The starting design was an 85-residue minibinder that laid its first helix against a helical surface of the sigma D regulator from Larsenimonas.

Target sequence: MLTQVARAQACWGGVHSLIDRWLGQRLSLLESFDALQSLGDSDLEHIDRVALDRFGEELTDYVSLGHFELYPKLYEECQLFGDQDGLDAGHQLLANLDPSTQLVLDFNDAYANEAAFNANQRQLPGWLARLERGLQERFELEDALIARLHAVHTQTPQDASSTP

Starting binder sequence: SLTPEEKKAVKKFNKLLLRAQGRAKKELKAGDAKKAVELYSEGLKEALEIAPESEKPLLEKQLKALEELKSHDPKMEEVSKVVRN

Computed backbone of the complex, before any changes:
């Protein structure tokens, strides 16, 4: 029966497209973050509320796309290959994402509206520093997750004619 | 494809789910399985109110499992399985 191979091929096609969209959102998020950090470092009174709200929305959209769409597809693909060691490693990597997910949600709460912004305005540089660390750690974990659950299964064995 | 209004609702739903899971996981880390069930159940009920129709059966199943756990003095590993999903 070729069902597992057929499912893996269909999953790979869908997963490649989803990874591209997700990377696009990561880049947009990083651009918004860099722009916001440039403003926040020098003058808290001139922080653009529209830019802050956009960054907060992009941040939660990025985490949601990973959590609800990308990671389940990576896990499903790994299951179709029967790679139990990959599933076990993936489960640990997914659990290690929890602290940065919580940080993102806490940030969103801290700046959810005008009253929250006014109450937390002075803490914004500290929030951005924590987010920078948290996002760097998250990106490394996500890259490891893709490498372990997806990349090892999309790399074909070397062609016998090209392997000594 | 979704309308702008439907996309906005899905984003709010996803955020509620992430918050519910995060609050429950925080209580599990603190060793309080009962509080974790309470917070997760409250969060899922809030999410259910705005859930897309396609998501409602799963949420209702999860809420039923949580109610069963509440009635039998939940243990850490039982709650962890439900929340981890």
């Amino acid at each position: 029966m070729l069902t597992q191979v057929a499912r893996a091929q269909a999953c790979w096609g869908g997963v490649h497209s989803l990874i591209d969209r997700w990377l696009g959102q990561r880049l947009s998020l990083l651009e918004s973050f860099d722009a916001l950090q440039s403003l926040g470092d020098s003058d808290l009174e001139h922080i653009d509320r529209v830019a802050l709200d956009r960054f907060g929305e992009e941040l939660t959209d990025y985490v949601s796309l990973g959590h609800f769409e990308l990671y389940p597809k990576l896990y499903e693909e790994c299951q179709l290959f029967g790679d139990q060691d990959g599933l076990d490693a993936g489960h640990q990597l997914l659990a290690n994402l929890d602290p940065s997910t919580q940080l993102v949600l806490d940030f969103n709460d801290a700046y959810a509206n005008e009253a929250a912004f006014n109450a937390n305005q002075r803490q914004l540089p500290g929030w951005l520093a924590r987010l920078e660390r948290g996002l760097q750690e998250r990106f490394e974990l996500e890259d490891a997750l893709i490498a372990r659950l997806h990349a090892v299964h999309t790399q074909t064995p070397q062609d016998a004619s090209s392997t000594p | 494809s979704l309308t702008p209004e439907e996309k906005k609702a899905v984003k709010k739903f996803n955020k509620l789910l992430l918050r519910a899971q995060g609050r429950a996981k925080k209580e599990l880390k603190a060793g309080d399985a009962k509080k974790a069930v309470e917070l997760y159940s409250e969060g899922l009920k809030e999410a259910l109110e705005i859930a897309p129709e396609s998501e409602k059966p799963l949420l209702e199943k999860q809420l039923k499992a949580l109610e069963e756990l509440k009635s039998h003095d939940p243990k850490m590993e039982e709650v962890s399985k439900v929340v981890r999903n």

Every structure and binding outcome here came from computation, with nothing measured in the laboratory.

Along that helix, the binder's Asn14, Leu17 and Leu18 gathered around target Phe68, while Leu18 and Gln21 met target His67. Lys11 formed salt bridges with target Glu57 and Asp61, Arg19 with target Asp109, and Lys25 with target Asp98. Arg19 also leaned on target Leu105, and Arg84, in the fourth helix, on target His91.

Each trial mutated the binder, starting from the baseline, meaning the best design so far.

## Trial 1

Glycine 22 to tryptophan, with arginine 84 to leucine, was predicted to be very unfavorable for binding. Gly22 had grazed target Gln102 and Arg84 had rested on target His91, but the variant could not be placed reliably. Tryptophan may have been too bulky, although neither mutation was tested alone.

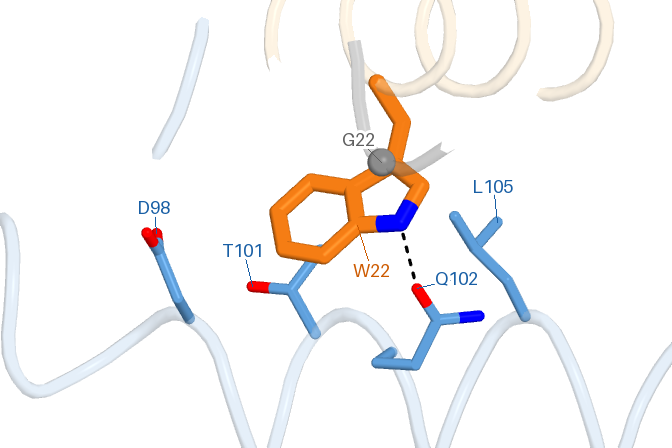
Glycine 22 to tryptophan near target Asp98, Gln102 and Leu105, with the old side chain gray, the new one orange and target residues blue. In every panel, a dashed line is a polar contact in that particular model; the text counts only contacts that most of the models share.

## Trial 2

Put simply, asparagine 14 to tryptophan made the modelled binder stick less tightly. Asparagine had touched target Phe68; tryptophan also reached Ser64 and Leu65, but the binder shifted. The large ring apparently fitted only by disturbing the pose.

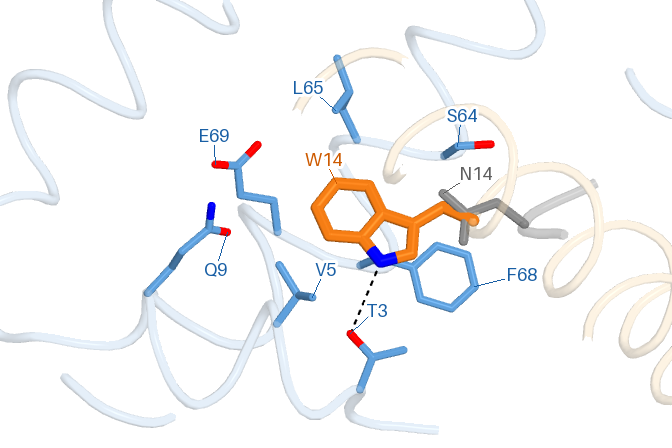
Asparagine 14 to tryptophan near target Ser64, Leu65 and Phe68.

## Trial 3

Versus the baseline, the variant with leucine 17 to phenylalanine and lysine 61 to glutamate was predicted to be the stronger binder, and it was carried forward. Phe17 lay against target Phe68 as leucine had, perhaps benefiting from aromatic contact. Binder position 61 stayed off the interface, and Lys11 lost its packing on target Asp61. Neither mutation could be credited separately.

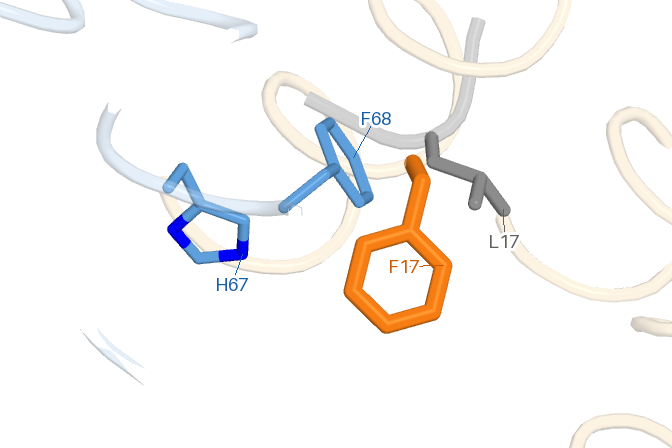
Leucine 17 to phenylalanine near target His67 and Phe68.

## Trial 4

Asparagine 14 to arginine was computed to be favorable for binding, and it joined the baseline. Arginine kept asparagine's contacts, by now target Ser64 and Phe68, and added a salt bridge to Glu69. That charge pairing probably explained the gain, even as binder Leu18 left target Thr101.

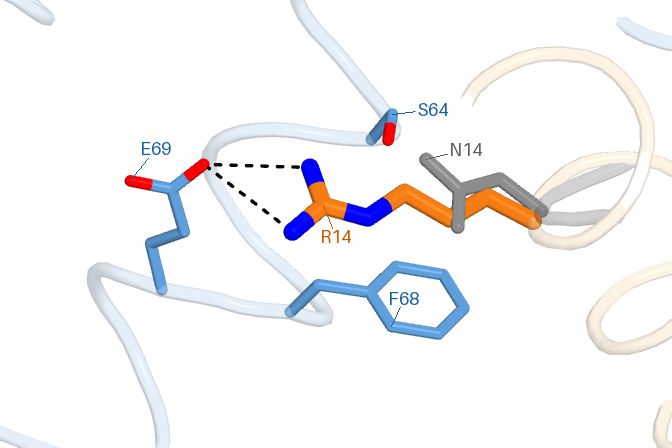
Asparagine 14 to arginine near target Ser64, Phe68 and Glu69.

## Trial 5

With glutamine 21 to glutamate, the binder was expected to stick much as before, so the baseline stood. Gln21 had no lasting target contact in this baseline, and glutamate found none either.

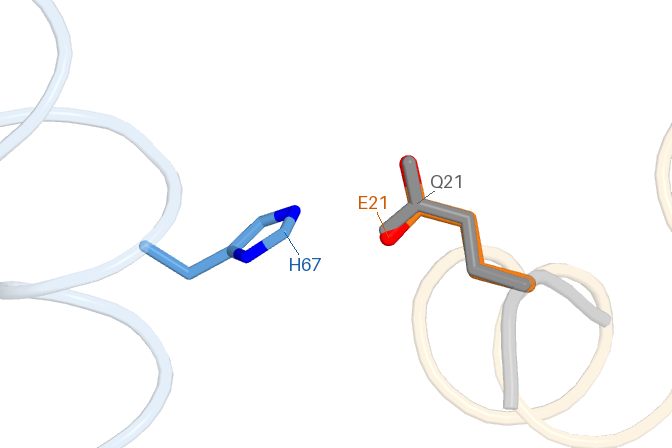
Glutamine 21 to glutamate near target His67.

## Trial 6

Combining arginine 14 to asparagine, lysine 15 to glutamate, arginine 19 to methionine and glycine 22 to tyrosine gave a far weaker predicted binder. Position 14 lost its bridge to target Glu69, and position 19 its bridges to Asp106 and Asp109, while position 15 stayed on target Thr60. Tyr22 hydrogen-bonded to target Asp98, but the pose moved and Lys25 stopped packing there. New salt bridges from binder Arg23 and Lys26 evidently did not compensate.

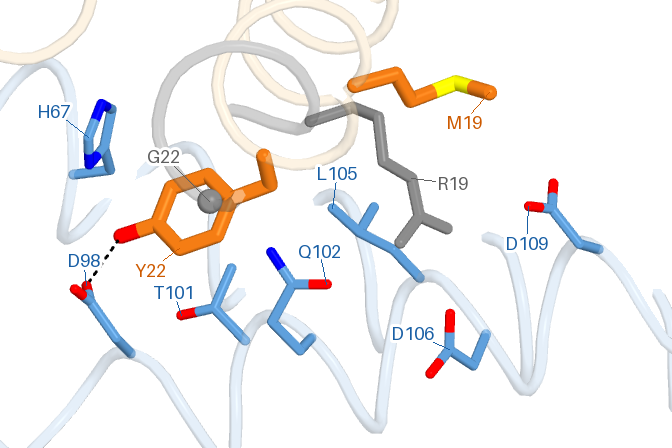
Glycine 22 to tyrosine and arginine 19 to methionine near target Asp98, Leu105, Asp106 and Asp109.

## Trial 7

Arginine 14 to alanine was strongly unfavorable for predicted binding. Alanine still touched target Phe68, now joined by binder Phe13, but could reach neither Ser64 nor Glu69. This lone mutation suggested that arginine's length and charge mattered.

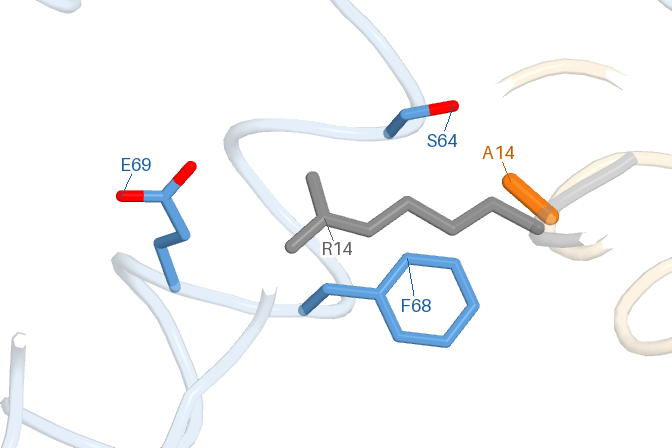
Arginine 14 to alanine near target Ser64, Phe68 and Glu69.

## Trial 8

Arginine 19 to lysine, with glutamine 21 to glutamate, left the modelled binder sticking about as tightly, and neither was kept. Lysine preserved the packing on target Leu105 and the bridge to Asp109, but gave up arginine's hydrogen bonds and its bridge to Asp106. Those may have been dispensable, or offset by a new hydrogen bond from Glu21 to target His67.

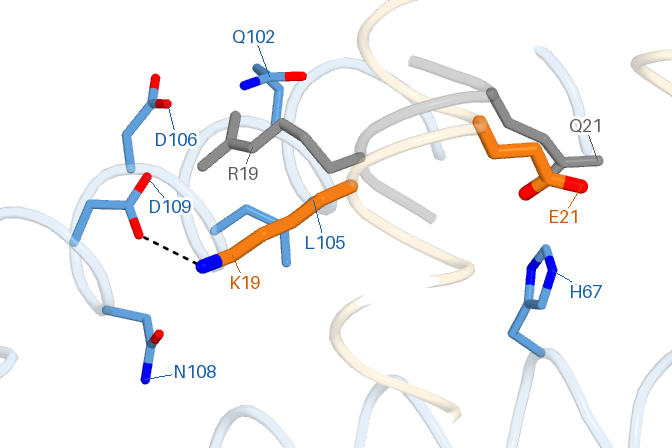
Arginine 19 to lysine and glutamine 21 to glutamate near target His67, Leu105 and Asp109.

## Trial 9

Against the baseline, arginine 19 to isoleucine with glycine 22 to tyrosine was expected to be much the weaker binder. Ile19 lost all of arginine's polar contacts and only brushed target Leu105. Tyr22 again lodged against target Asp98, Thr101 and Leu105, the pose again moved, and Lys25 lost its packing. The repetition hinted that position 22 had little room.

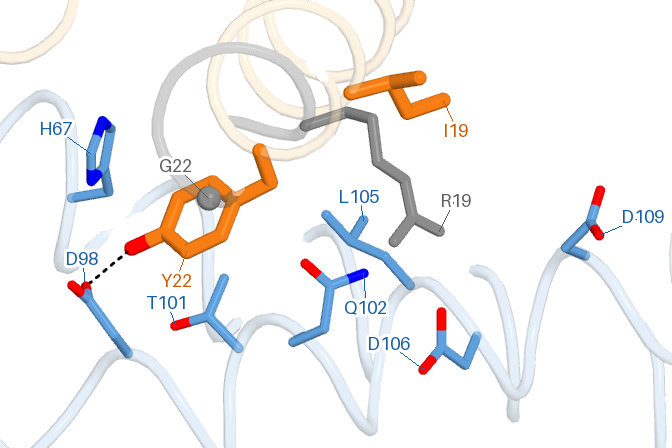
Glycine 22 to tyrosine and arginine 19 to isoleucine near target Asp98, Thr101 and Leu105.

## Trial 10

Together, phenylalanine 13 to tyrosine, phenylalanine 17 to isoleucine, arginine 19 to lysine and lysine 35 to alanine were predicted to be favorable for binding, and all four entered the baseline. Ile17 still covered target Phe68, so a ring seemed unnecessary there. Lys19 held target Leu105 and Asp109, and Gln21 regained its hydrogen bond to target His67. Positions 13 and 35 made no regular contact, and the source of the gain remained unclear.

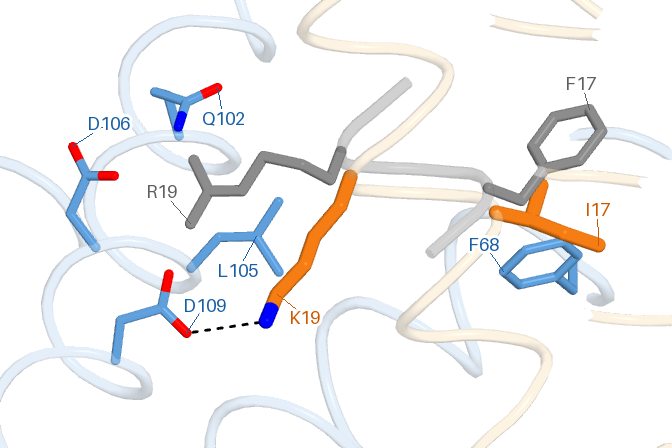
Arginine 19 to lysine and phenylalanine 17 to isoleucine near target Phe68, Leu105 and Asp109.

## Trial 11

Lysine 11 to glutamate, arginine 14 to valine, glutamine 21 to tyrosine and lysine 25 to arginine were expected to make the binder stick far less tightly. No dependable pose emerged. The likeliest cause was the loss of positive charge facing target Glu57, Asp61 and Glu69.

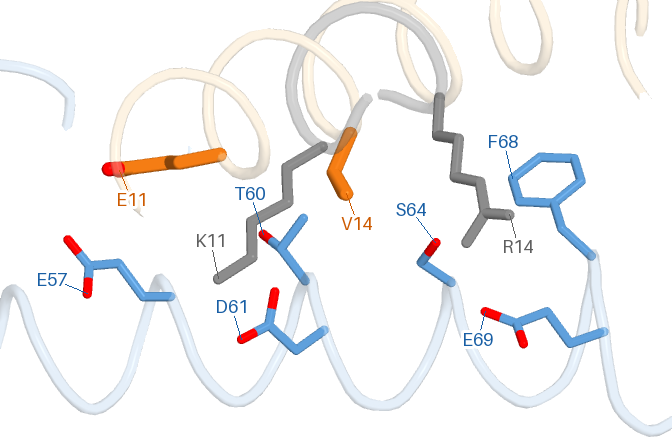
Arginine 14 to valine and lysine 11 to glutamate near target Glu57, Asp61 and Glu69.

## Trial 12

Versus the baseline, the variant with lysine 11 to arginine, arginine 14 to glutamine, leucine 18 to valine and lysine 25 to valine was a far weaker binder in the prediction. Positions 11, 14 and 25 all lost their salt bridges, even though Arg11 remained positive. The shorter Val18 exchanged target His67, Phe68 and Leu105 for Ser64, and binder Lys19 and Gln21 lost their partners. New bridges from binder Lys15 and Arg84 apparently fell short of replacing them.

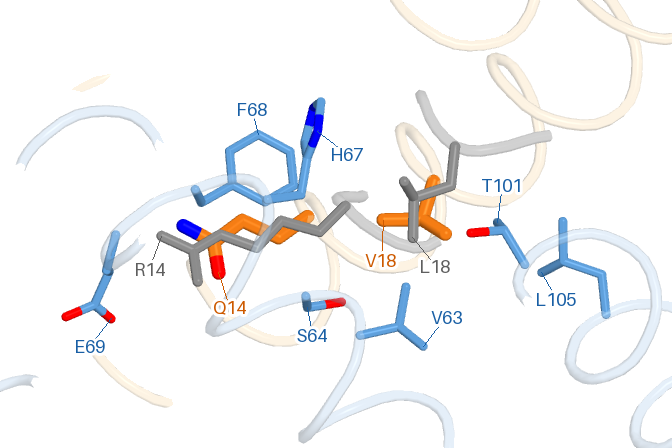
Leucine 18 to valine and arginine 14 to glutamine near target Ser64, His67, Phe68 and Glu69.

## Trial 13

Lysine 11 to glutamate alone was computed to be very unfavorable for binding. Lysine had bridged target Glu57 and Asp61, whereas glutamate held neither and was presumably repelled by both. This mutation could by itself have accounted for the loss in trial 11.

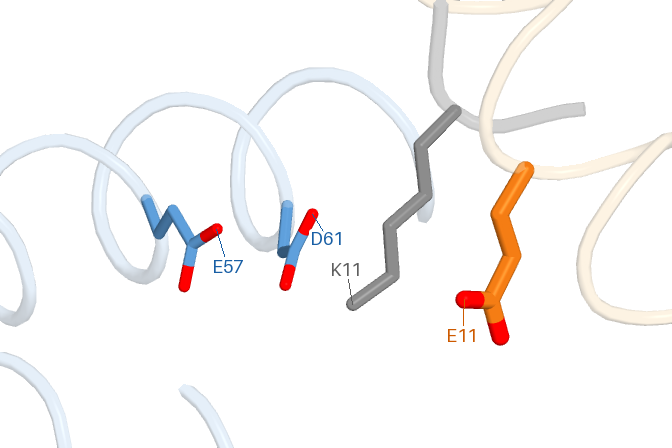
Lysine 11 to glutamate near target Glu57 and Asp61.

## Trial 14

Put simply, lysine 11 to methionine with leucine 18 to alanine made the modelled binder stick far less tightly. It had no trustworthy pose. Methionine offered the target's acidic pair no charge, and alanine removed most of the side chain that had met target His67, Phe68 and Leu105; either could have been responsible.

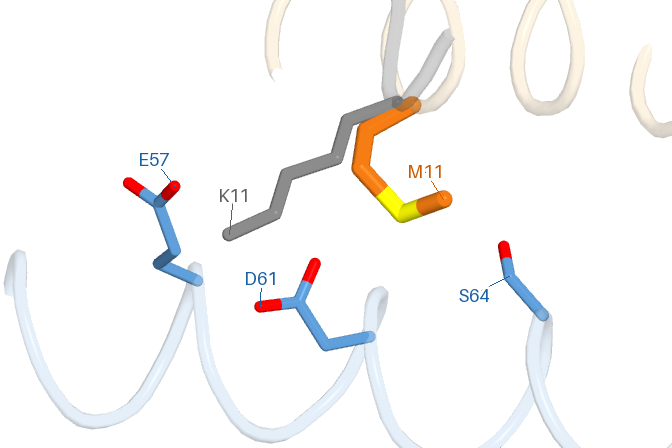
Lysine 11 to methionine near target Glu57 and Asp61, with the variant laid onto the earlier design's pose.

## Trial 15

The variant with leucine 18 to valine, lysine 19 to leucine, lysine 25 to alanine and arginine 84 to serine was predicted to be much weaker than the baseline. Its placement was too uncertain to read contacts from. Shortening the central leucine while removing the partners of target Asp109 and Asp98 probably stripped away too much.

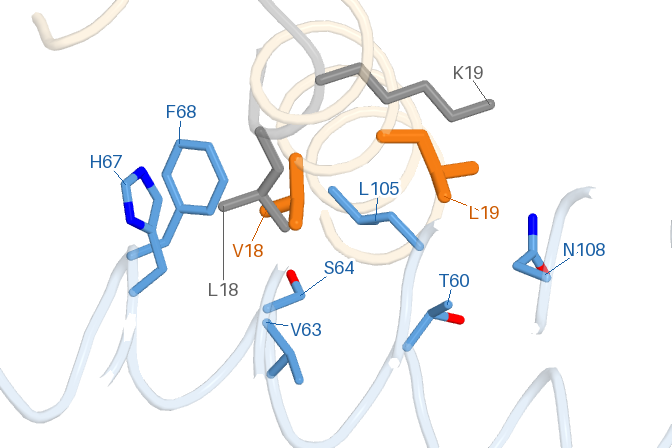
Leucine 18 to valine and lysine 19 to leucine near target His67, Phe68 and Leu105.

## Trial 16

Arginine 84 to glutamate was roughly neutral for predicted binding and was not kept. The contact with target His91 disappeared, so it probably contributed little. That pointed to Trp22 as the likelier problem in trial 1.

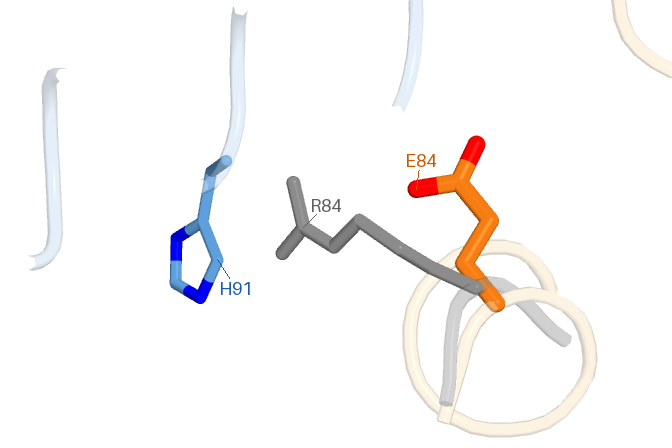
Arginine 84 to glutamate near target His91.

## Trial 17

With lysine 15 to tyrosine and lysine 19 to glutamine, the binder was expected to stick about as before, and the baseline stayed. Tyr15 kept target Thr60 and added Leu105 and Asn108, while Gln19 lost the bridge to target Asp109. Extra packing may have balanced the missing charge.

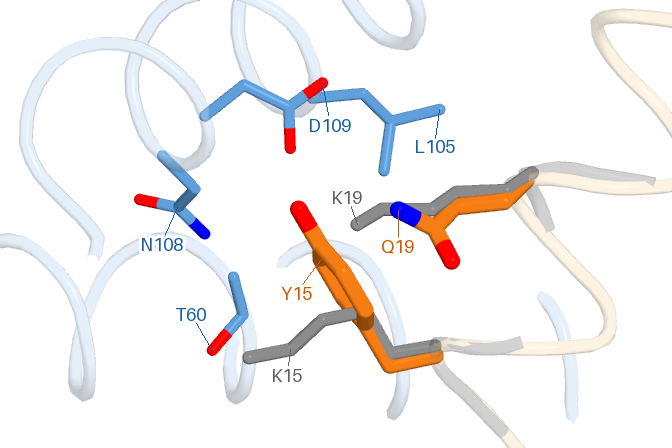
Lysine 15 to tyrosine and lysine 19 to glutamine near target Thr60, Leu105, Asn108 and Asp109.

## Trial 18

Versus the baseline, isoleucine 17 to arginine with glutamine 21 to leucine gave a far weaker predicted binder. Arg17 still lay on target Phe68, and Leu21 replaced the hydrogen bond to His67 with packing. However, binder Leu18 left target His67, and binder Arg14 lost its packing and approached the target's own Arg21. Disturbed neighbors and like-charge repulsion plausibly contributed.

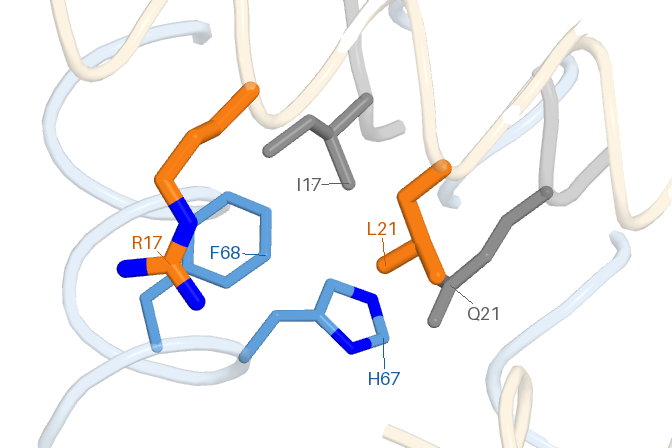
Glutamine 21 to leucine and isoleucine 17 to arginine near target His67 and Phe68.

## The final design

The best design came from trial 10, with a confidently modelled interface and far better predicted binding than the start. It carried Tyr13, Arg14, Ile17, Lys19, Ala35 and Glu61.

Final binder sequence: SLTPEEKKAVKKYRKLILKAQGRAKKELKAGDAKAAVELYSEGLKEALEIAPESEKPLLEEQLKALEELKSHDPKMEEVSKVVRN

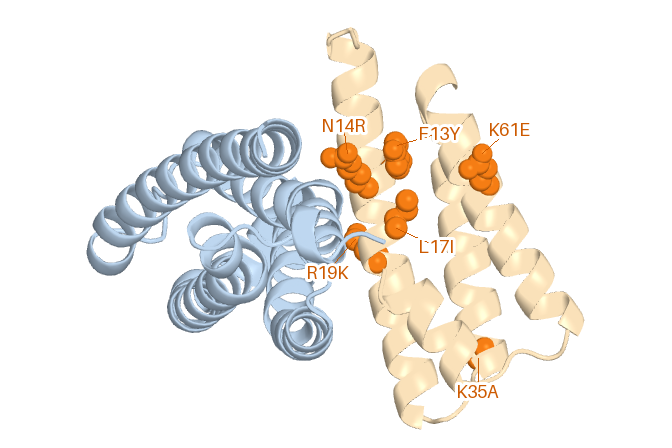
The whole final complex, with the target pale blue, the binder pale orange and side chains that differ from the start as orange spheres.

The predictions favored a helix with a hydrophobic center and positive charges around it. The clearest preferences were binder Lys11, facing target Glu57 and Asp61, and binder Arg14, reaching across target Phe68 to Glu69. A hydrophobic residue at 17 and leucine at 18 suited the target's His67, Phe68 and Leu105 patch, and Lys25 complemented target Asp98, although that evidence came from combined mutations. Binder position 19 accepted lysine or arginine, or glutamine alongside Tyr15. Position 21 accepted glutamine or glutamate, and Arg84 seemed expendable.

The predictions argued against an acid at binder position 11 and against alanine or tryptophan at 14. Less directly, they discouraged shortening Leu18, pairing Arg17 with Leu21, and replacing Gly22 with a large aromatic side chain.